The target is a CheY-like response regulator receiver domain protein from Methanospirillum, and the starting design is a 64-residue minibinder that lays two helices against it.

Target sequence: MIHSIQPDYHYFPGFIMRSSIHSPLPQSQIIQCSNYEKNQKSKYRVLLVDDDEDLLYVNQVFIERYEGFQVDTVSSVKMALEKLKQYSHNVIISDYDMPELNGIDFYKIVRSEGHITPFIIYSSKSRKEISLCHQIPDSLICLQKQTNVSQGCKELVTLIRQIIS

Starting design: SLLEKNEKILKRLKRIYKLVKKELKQAKDEGNEEQYDEAKELLDILEEQIKIYKKKVKESKKSQ

Here is the predicted structure of the unmutated complex.
């Protein structure tokens, strides 16, 4: 069975594709391919933050099946902030409901530290429900979790690919 | 230990596999081709991962 061929790269028209490929194509790009280390060399780094370990695992495995993706998974805002000190990420995906600091708290910290990395709230709560408790900018992307695991995985990777492309 | 780590991953994989198998069955019963394809894609990935970790558990037991 074939994947849907309708990529939604127009789904977020205000987003500008960022090239997150660190190395411009050097004269030695053929050497990179022949060393085959490129098959494990991520072009796009995703930070996935959620206290549900099954959700972290299944989405990591699913997203990493796409060429050029590497997913860092963490189970708390504290651990997420440590990862952001270690690596530059192309997108941050965070649950809303987490102990101690929620996803909106995390978003505010990330922006206050000057990171402009695309940020997605990925929650069982809708944007409307979150807005009851917080003022959130229109530019903050909210994706509601599906109860169907496979549908959720597909929706998430589709959105990530639209944002990064 | 490596054995304990691999066994935990395998158990998680099998649990997720069961959930997605139910999703496949439900999509089939409802005639929902798109959801069926989505579930099938994930099941194929999980089957590969389960095969890998069954092998890793076996190898971890041998080196004890």
């Amino acid at each position: 069975m074939i994947h849907s061929i309708q990529p939604d790269y127009h789904y977020f028209p205000g987003f500008i594709m960022r090239s997150s490929i660190h190395s411009p194509l050097p004269q030695s790009q053929i050497i990179q391919c022949s060393n085959y280390e490129k098959n494990q060399k991520s072009k796009y780094r995703v930070l996935l933050v959620d206290d549900d370990e099954d959700l972290l695992y299944v989405n990591q495995v699913f997203i990493e099946r796409y060429e050029g993706f590497q997913v860092d998974t963490v189970s708390s805002v504290k651990m997420a902030l440590e990862k952001l000190k270690q690596y530059s990420h192309n997108v941050i995906i965070s649950d809303y409901d987490m102990p101690e600091l929620n996803g909106i708290d995390f978003y505010k910290i990330v922006r206050s530290e000057g990171h402009i990395t695309p940020f997605i709230i990925y929650s069982s709560k809708s944007r409307k429900e979150i807005s009851l408790c917080h003022q959130i900018p229109d530019s903050l992307i909210c994706l509601q979790k599906q109860t169907n695991v496979s549908q959720g995985c597909k929706e998430l990777v589709t959105l990530i690919r639209q944002i990064i492309s | 230990s490596l054995l304990e780590k691999n066994e935990k991953i395998l158990k998680r994989l099998k649990r997720i596999y069961k959930l997605v198998k139910k999703e496949l069955k439900q999509a089939k019963d409802e005639g929902n081709e798109e959801q069926y394809d989505e579930a099938k894609e994930l099941l194929d990935i999980l089957e590969e991962q389960i095969k890998i970790y069954k092998k890793k558990v076996k190898e971890s037991k041998k080196s004890q």

On the binder's first helix, I9 and L13 rest on target Y57, R12 and R15 form salt bridges with target D54, and E23 hydrogen-bonds to target V149 and S150. On the second, L42 and I45 cover a hydrophobic patch around target F62, while E41 and E48 pair with target K154 and R65. Every structure and binding outcome here is computed, not measured. Each round edits the binder, starting from the running best.

True or false: L42→F, E48→W and Q49→N together would favor binding. False; predicted binding falls sharply. F42 keeps the leucine's contacts and adds target C153, and N49 still touches target V61. But W48 trades the salt bridge with R65 for target Q27, I30 and I31, and the binder shifts. The lost charge pair may matter, though no edit is isolated.

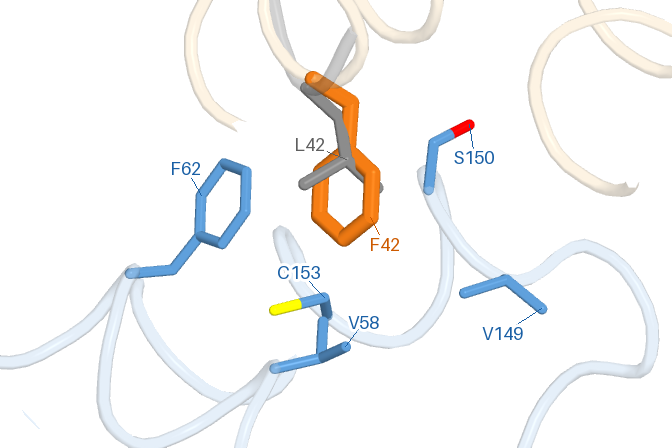
L42→F near target V58, F62 and C153, with the old side chain gray, the new one orange and target residues blue. Here and below, any dashes link polar atoms that lie close in one sampled model; only those that persist from model to model count as bonds in the text.

Do D37→L, A39→L and E41→L strengthen binding? No, it is predicted to be much weaker, with no reliable placement of the binder. D37 and A39 had little or no target contact, while E41 paired with target K154, which leucine cannot do.

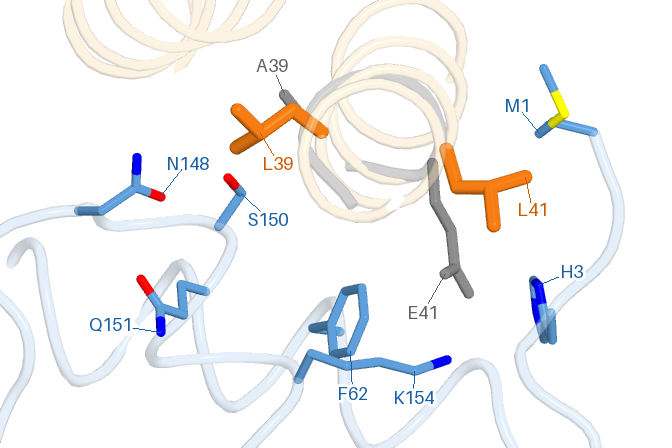
E41→L and A39→L, overlaid on the earlier pose near target F62, S150 and K154.

Do I9→L, E41→I and I45→Q improve complementarity? No, modelled binding worsens greatly and the pose is uncertain. Besides removing the charge at 41, these edits put a polar amide where isoleucine covered target V61 and F62. Either could be costly.

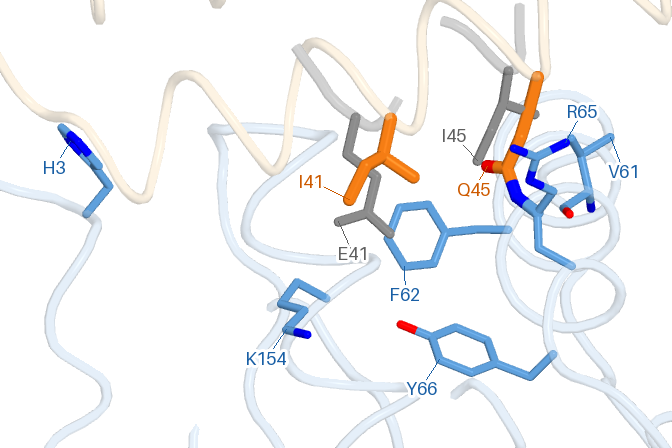
I45→Q and E41→I near target V61, F62, R65 and K154.

Would a variant with E23→Q, E41→L and L42→V bind better or worse? Far worse, by prediction, with no dependable pose. Three anchors change at once: the hydrogen bonds to target V149 and S150, the salt bridge to K154, and the packing against V58 and F62. The blame cannot be divided among them.

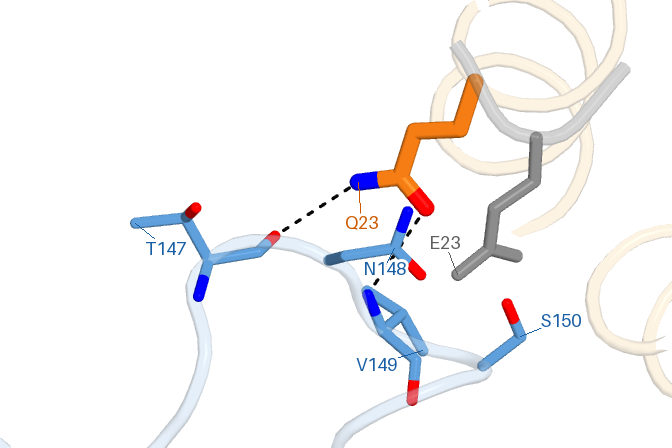
E23→Q beside target N148, V149 and S150.

True or false: Q35→R would favor binding. True; predicted binding improves. The glutamine only grazed target N148 and Q151, whereas arginine lies against Q151, probably helped by its longer reach. R35 joins the running best.

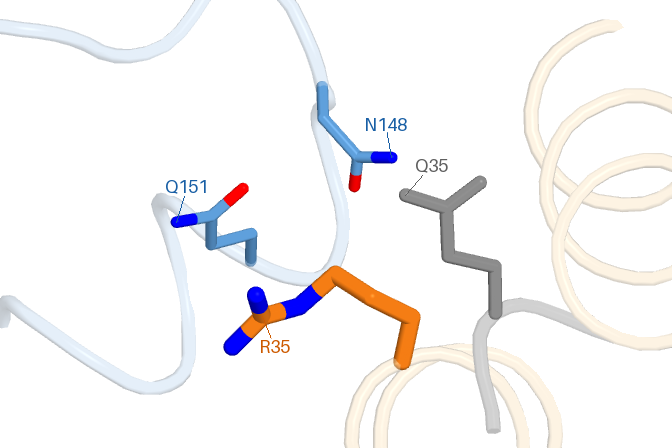
Q35→R beside target N148 and Q151.

Does E38→A strengthen binding? No, computed binding gets weaker. The glutamate lay against target S150 and K154, and alanine reaches only S150. Target V149 also changes partner, from binder V20 to L19. A long acidic side chain seems useful beside the lysine, even without a salt bridge.

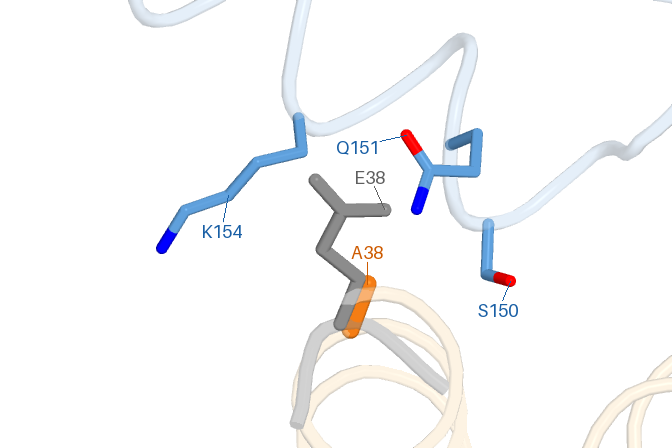
E38→A near target S150, Q151 and K154.

Do R35→H, E38→K and E48→R improve complementarity? No, predicted binding drops steeply and no pose is convincing. The newly gained arginine goes, and positive charges replace the acids facing target K154 and R65, which suggests repulsion.

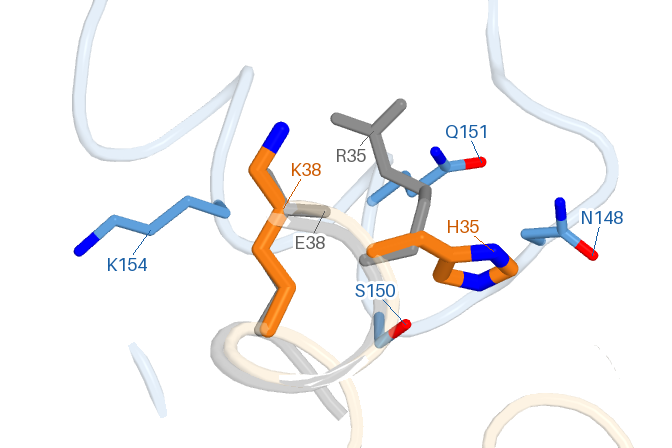
E38→K and R35→H near target S150, Q151 and K154.

Is a variant with E41→V, Q49→W and Y53→I expected to bind better or worse? Much worse, and its placement is unclear. In the running best, E41 bonds to target Y66 as well as K154, and Q49 hydrogen-bonds to target Y57, which binder Y53 only brushes. Valine cannot make the polar links at 41, and tryptophan may be too bulky at 49.

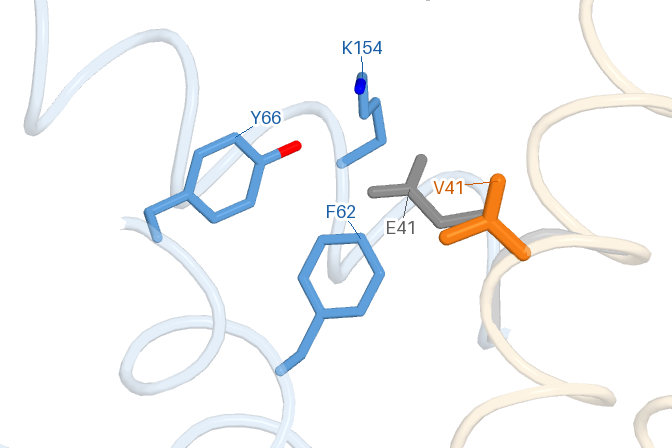
E41→V, overlaid on the earlier pose near target F62, Y66 and K154.

True or false: E48→R alone would favor binding. False; it is predicted to disfavor binding strongly. The salt bridge with target R65 disappears, and the new arginine finds no lasting partner. Like charges plausibly keep the two apart.

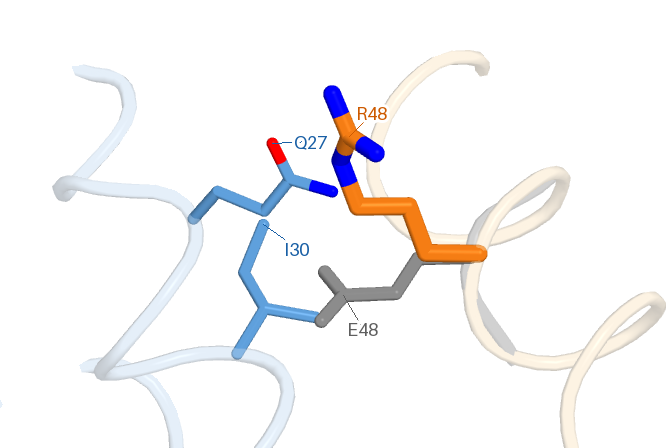
E48→R with target Q27 and I30, the old binder overlaid on the new pose.

Does E38→K alone strengthen binding? No, modelled binding is far weaker, and the binder has no settled position. This does more harm than alanine did, so a positive charge beside target K154 appears worse than a missing contact.

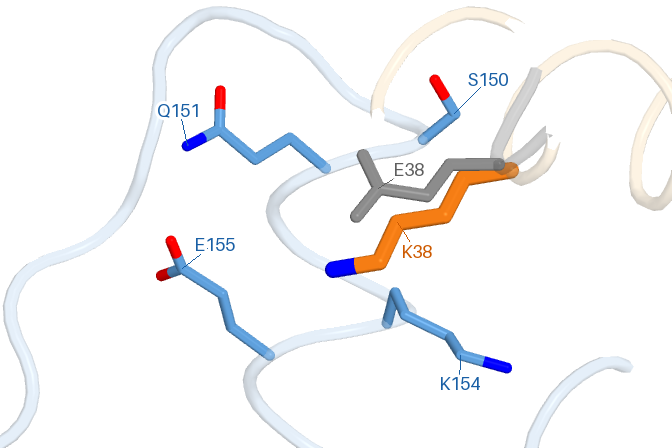
E38→K, overlaid on the earlier pose near target S150, Q151 and K154.

Do R15→N, R35→Q and E48→Y improve complementarity? No, computed binding worsens markedly. N15 loses the salt bridge to target D54, Q35 returns to grazing Q151, and Y48 touches target I31 instead of R65. Giving up two charge pairs and the earlier gain probably adds up.

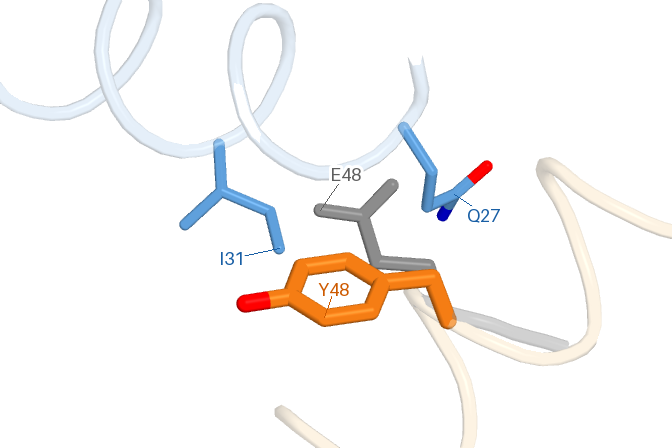
E48→Y with target Q27 and I31, the old binder overlaid on the new pose.

Would R12→M, I16→V and D37→K make a better or worse binder? Worse; predicted binding drops. Methionine still lies against target D54 and Y57 but cannot keep the salt bridges to E53 and D54, although binder K8 picks up E53. The shorter V16 keeps target V58 and loses D54, while K37 stays out of contact. The thinner hold on D54 is a likely cause.

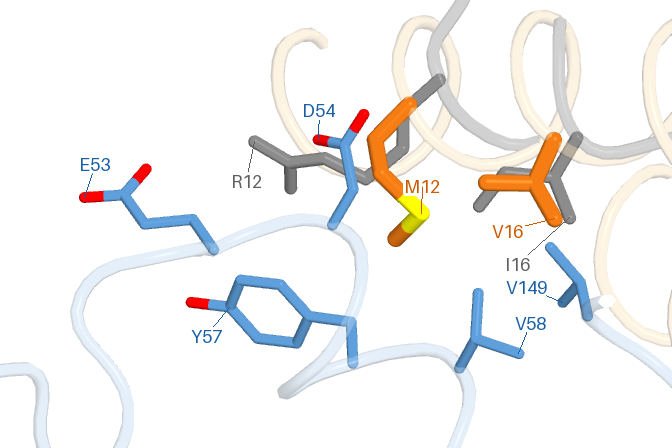
R12→M and I16→V near target E53, D54, Y57 and V58.

True or false: E48→Y alone would favor binding. False; predicted binding weakens. Tyrosine gives up the salt bridge to target R65 and gains no stable contact. The loss is milder than with arginine, consistent with removing an attraction without adding a repulsion.

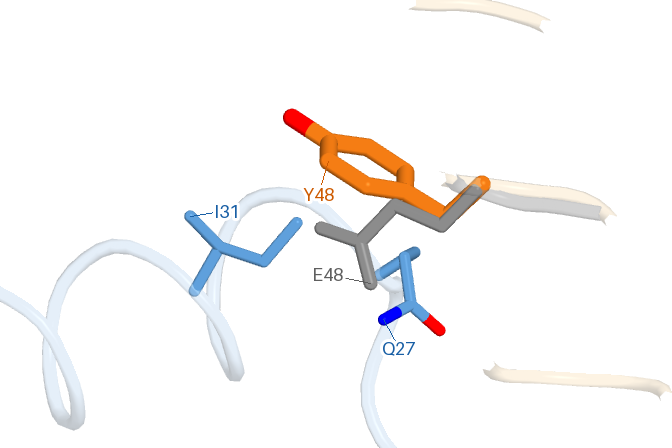
E48→Y with target Q27 and I31, the old binder overlaid on the new pose.

Do I45→V, Q49→E and K51→E strengthen binding? Yes, modelled binding is stronger. V45 stays on target F62 and R65 but lets go of V61. E49 trades the hydrogen bond to target Y57 for contact with V61 and a salt bridge to R65, while position 51 remains off the interface. Extra negative charge near R65 may help, but no edit can take sole credit. All three are carried forward.

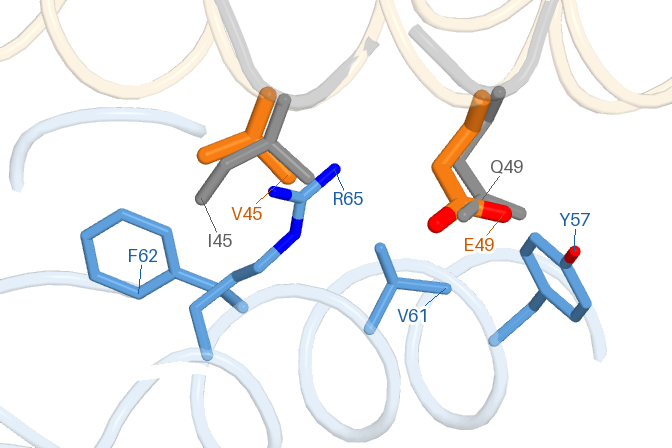
I45→V and Q49→E near target Y57, V61, F62 and R65.

Do R15→K, R35→F and E41→L improve complementarity? No, predicted binding worsens. K15 preserves the salt bridge to target D54, and F35 lies against N148 and Q151. L41 keeps F62 but loses Y66 and K154, and binder E38 slips off S150. The polar links at 41 are the likeliest loss, though that edit is never tested alone.

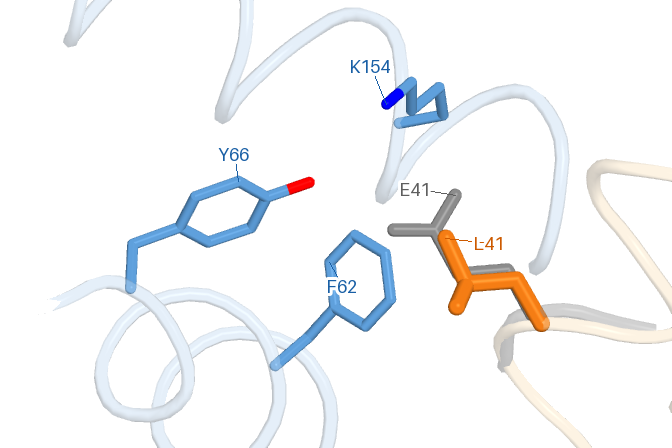
E41→L near target F62, Y66 and K154, the old binder overlaid on the new pose.

Is the E38→R variant expected to bind better or worse? Far worse, with no trustworthy pose. Arginine is long enough to replace the glutamate's packing on target S150 and K154, yet it fares like lysine, again pointing to charge.

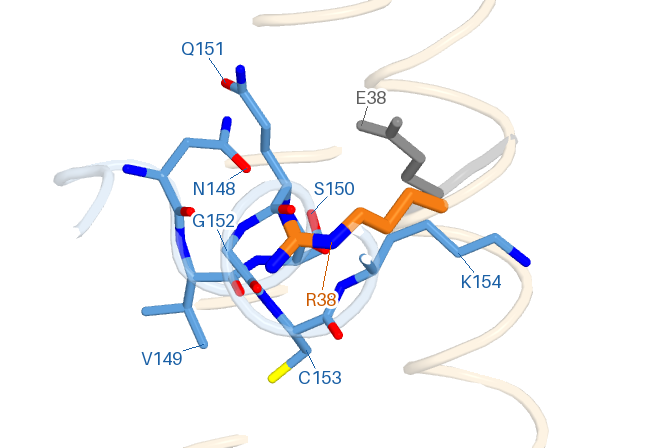
E38→R, overlaid on the earlier pose near target S150, Q151 and K154.

True or false: L13→A would favor binding. True; computed binding improves. Alanine still touches target Y57, and now binder I16 does too, while E49 hydrogen-bonds to it. The smaller side chain may let its neighbors close around the ring. A13 enters the running best.

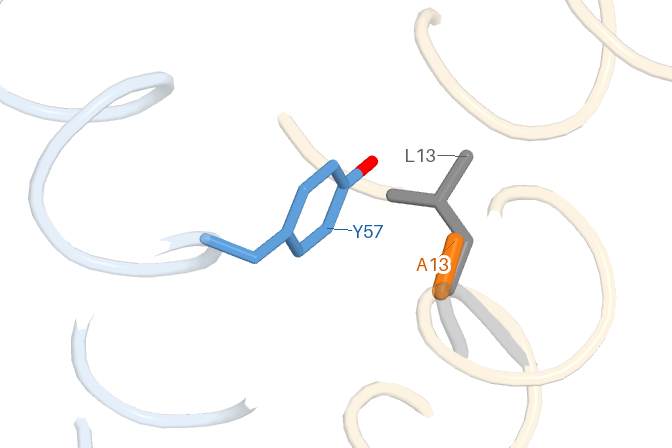
L13→A beside target Y57.

Do E23→S, E38→L and A39→L strengthen binding? No, predicted binding is much weaker and the pose is in doubt. Serine is probably too short for the glutamate's hydrogen bonds to target V149 and S150. L38 removes the acid beside K154, and L39 adds bulk near S150.

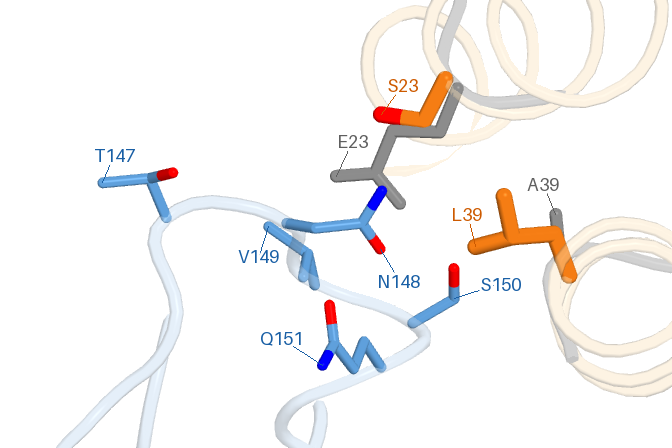
E23→S and A39→L, overlaid on the earlier pose near target N148, V149 and S150.

The best design overall carries L13→A, Q35→R, I45→V, Q49→E and K51→E. It is predicted to bind far better than the start, with a confidently modelled interface.

Final design: SLLEKNEKILKRAKRIYKLVKKELKQAKDEGNEERYDEAKELLDVLEEEIEIYKKKVKESKKSQ

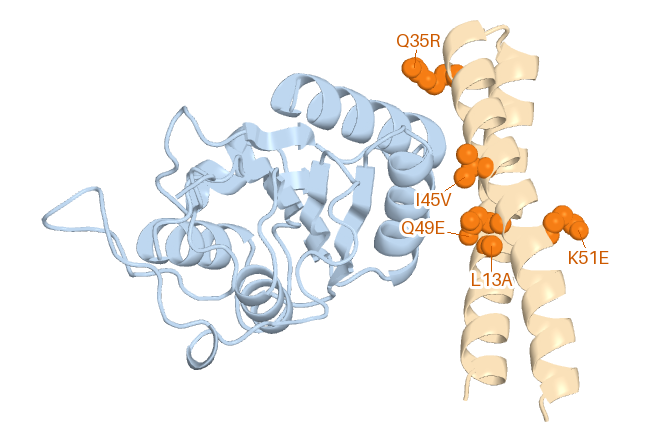
The whole final complex, with the target pale blue, the binder pale orange and the changed side chains as orange spheres.

The predictions favor a hydrophobic center bordered by matched charges. Binder I9, I16, V20, L42 and V45 cover target Y57, V58, V61, F62 and V149, with a small residue at 13 beside Y57 and arginine at 35 against Q151. Single edits support glutamate at 38, beside target K154, and at 48, paired with R65.

Evidence from combined edits also favors glutamate at 41 for target K154 and Y66, at 23 for V149 and S150, and at 49, which in the final design contacts V61 and Y57. Positive side chains at 12 and 15 suit the target's acidic patch at E53 and D54. Above all, the predictions argue against positive charge at 38 or 48, and against trading the interface glutamates for hydrophobic side chains.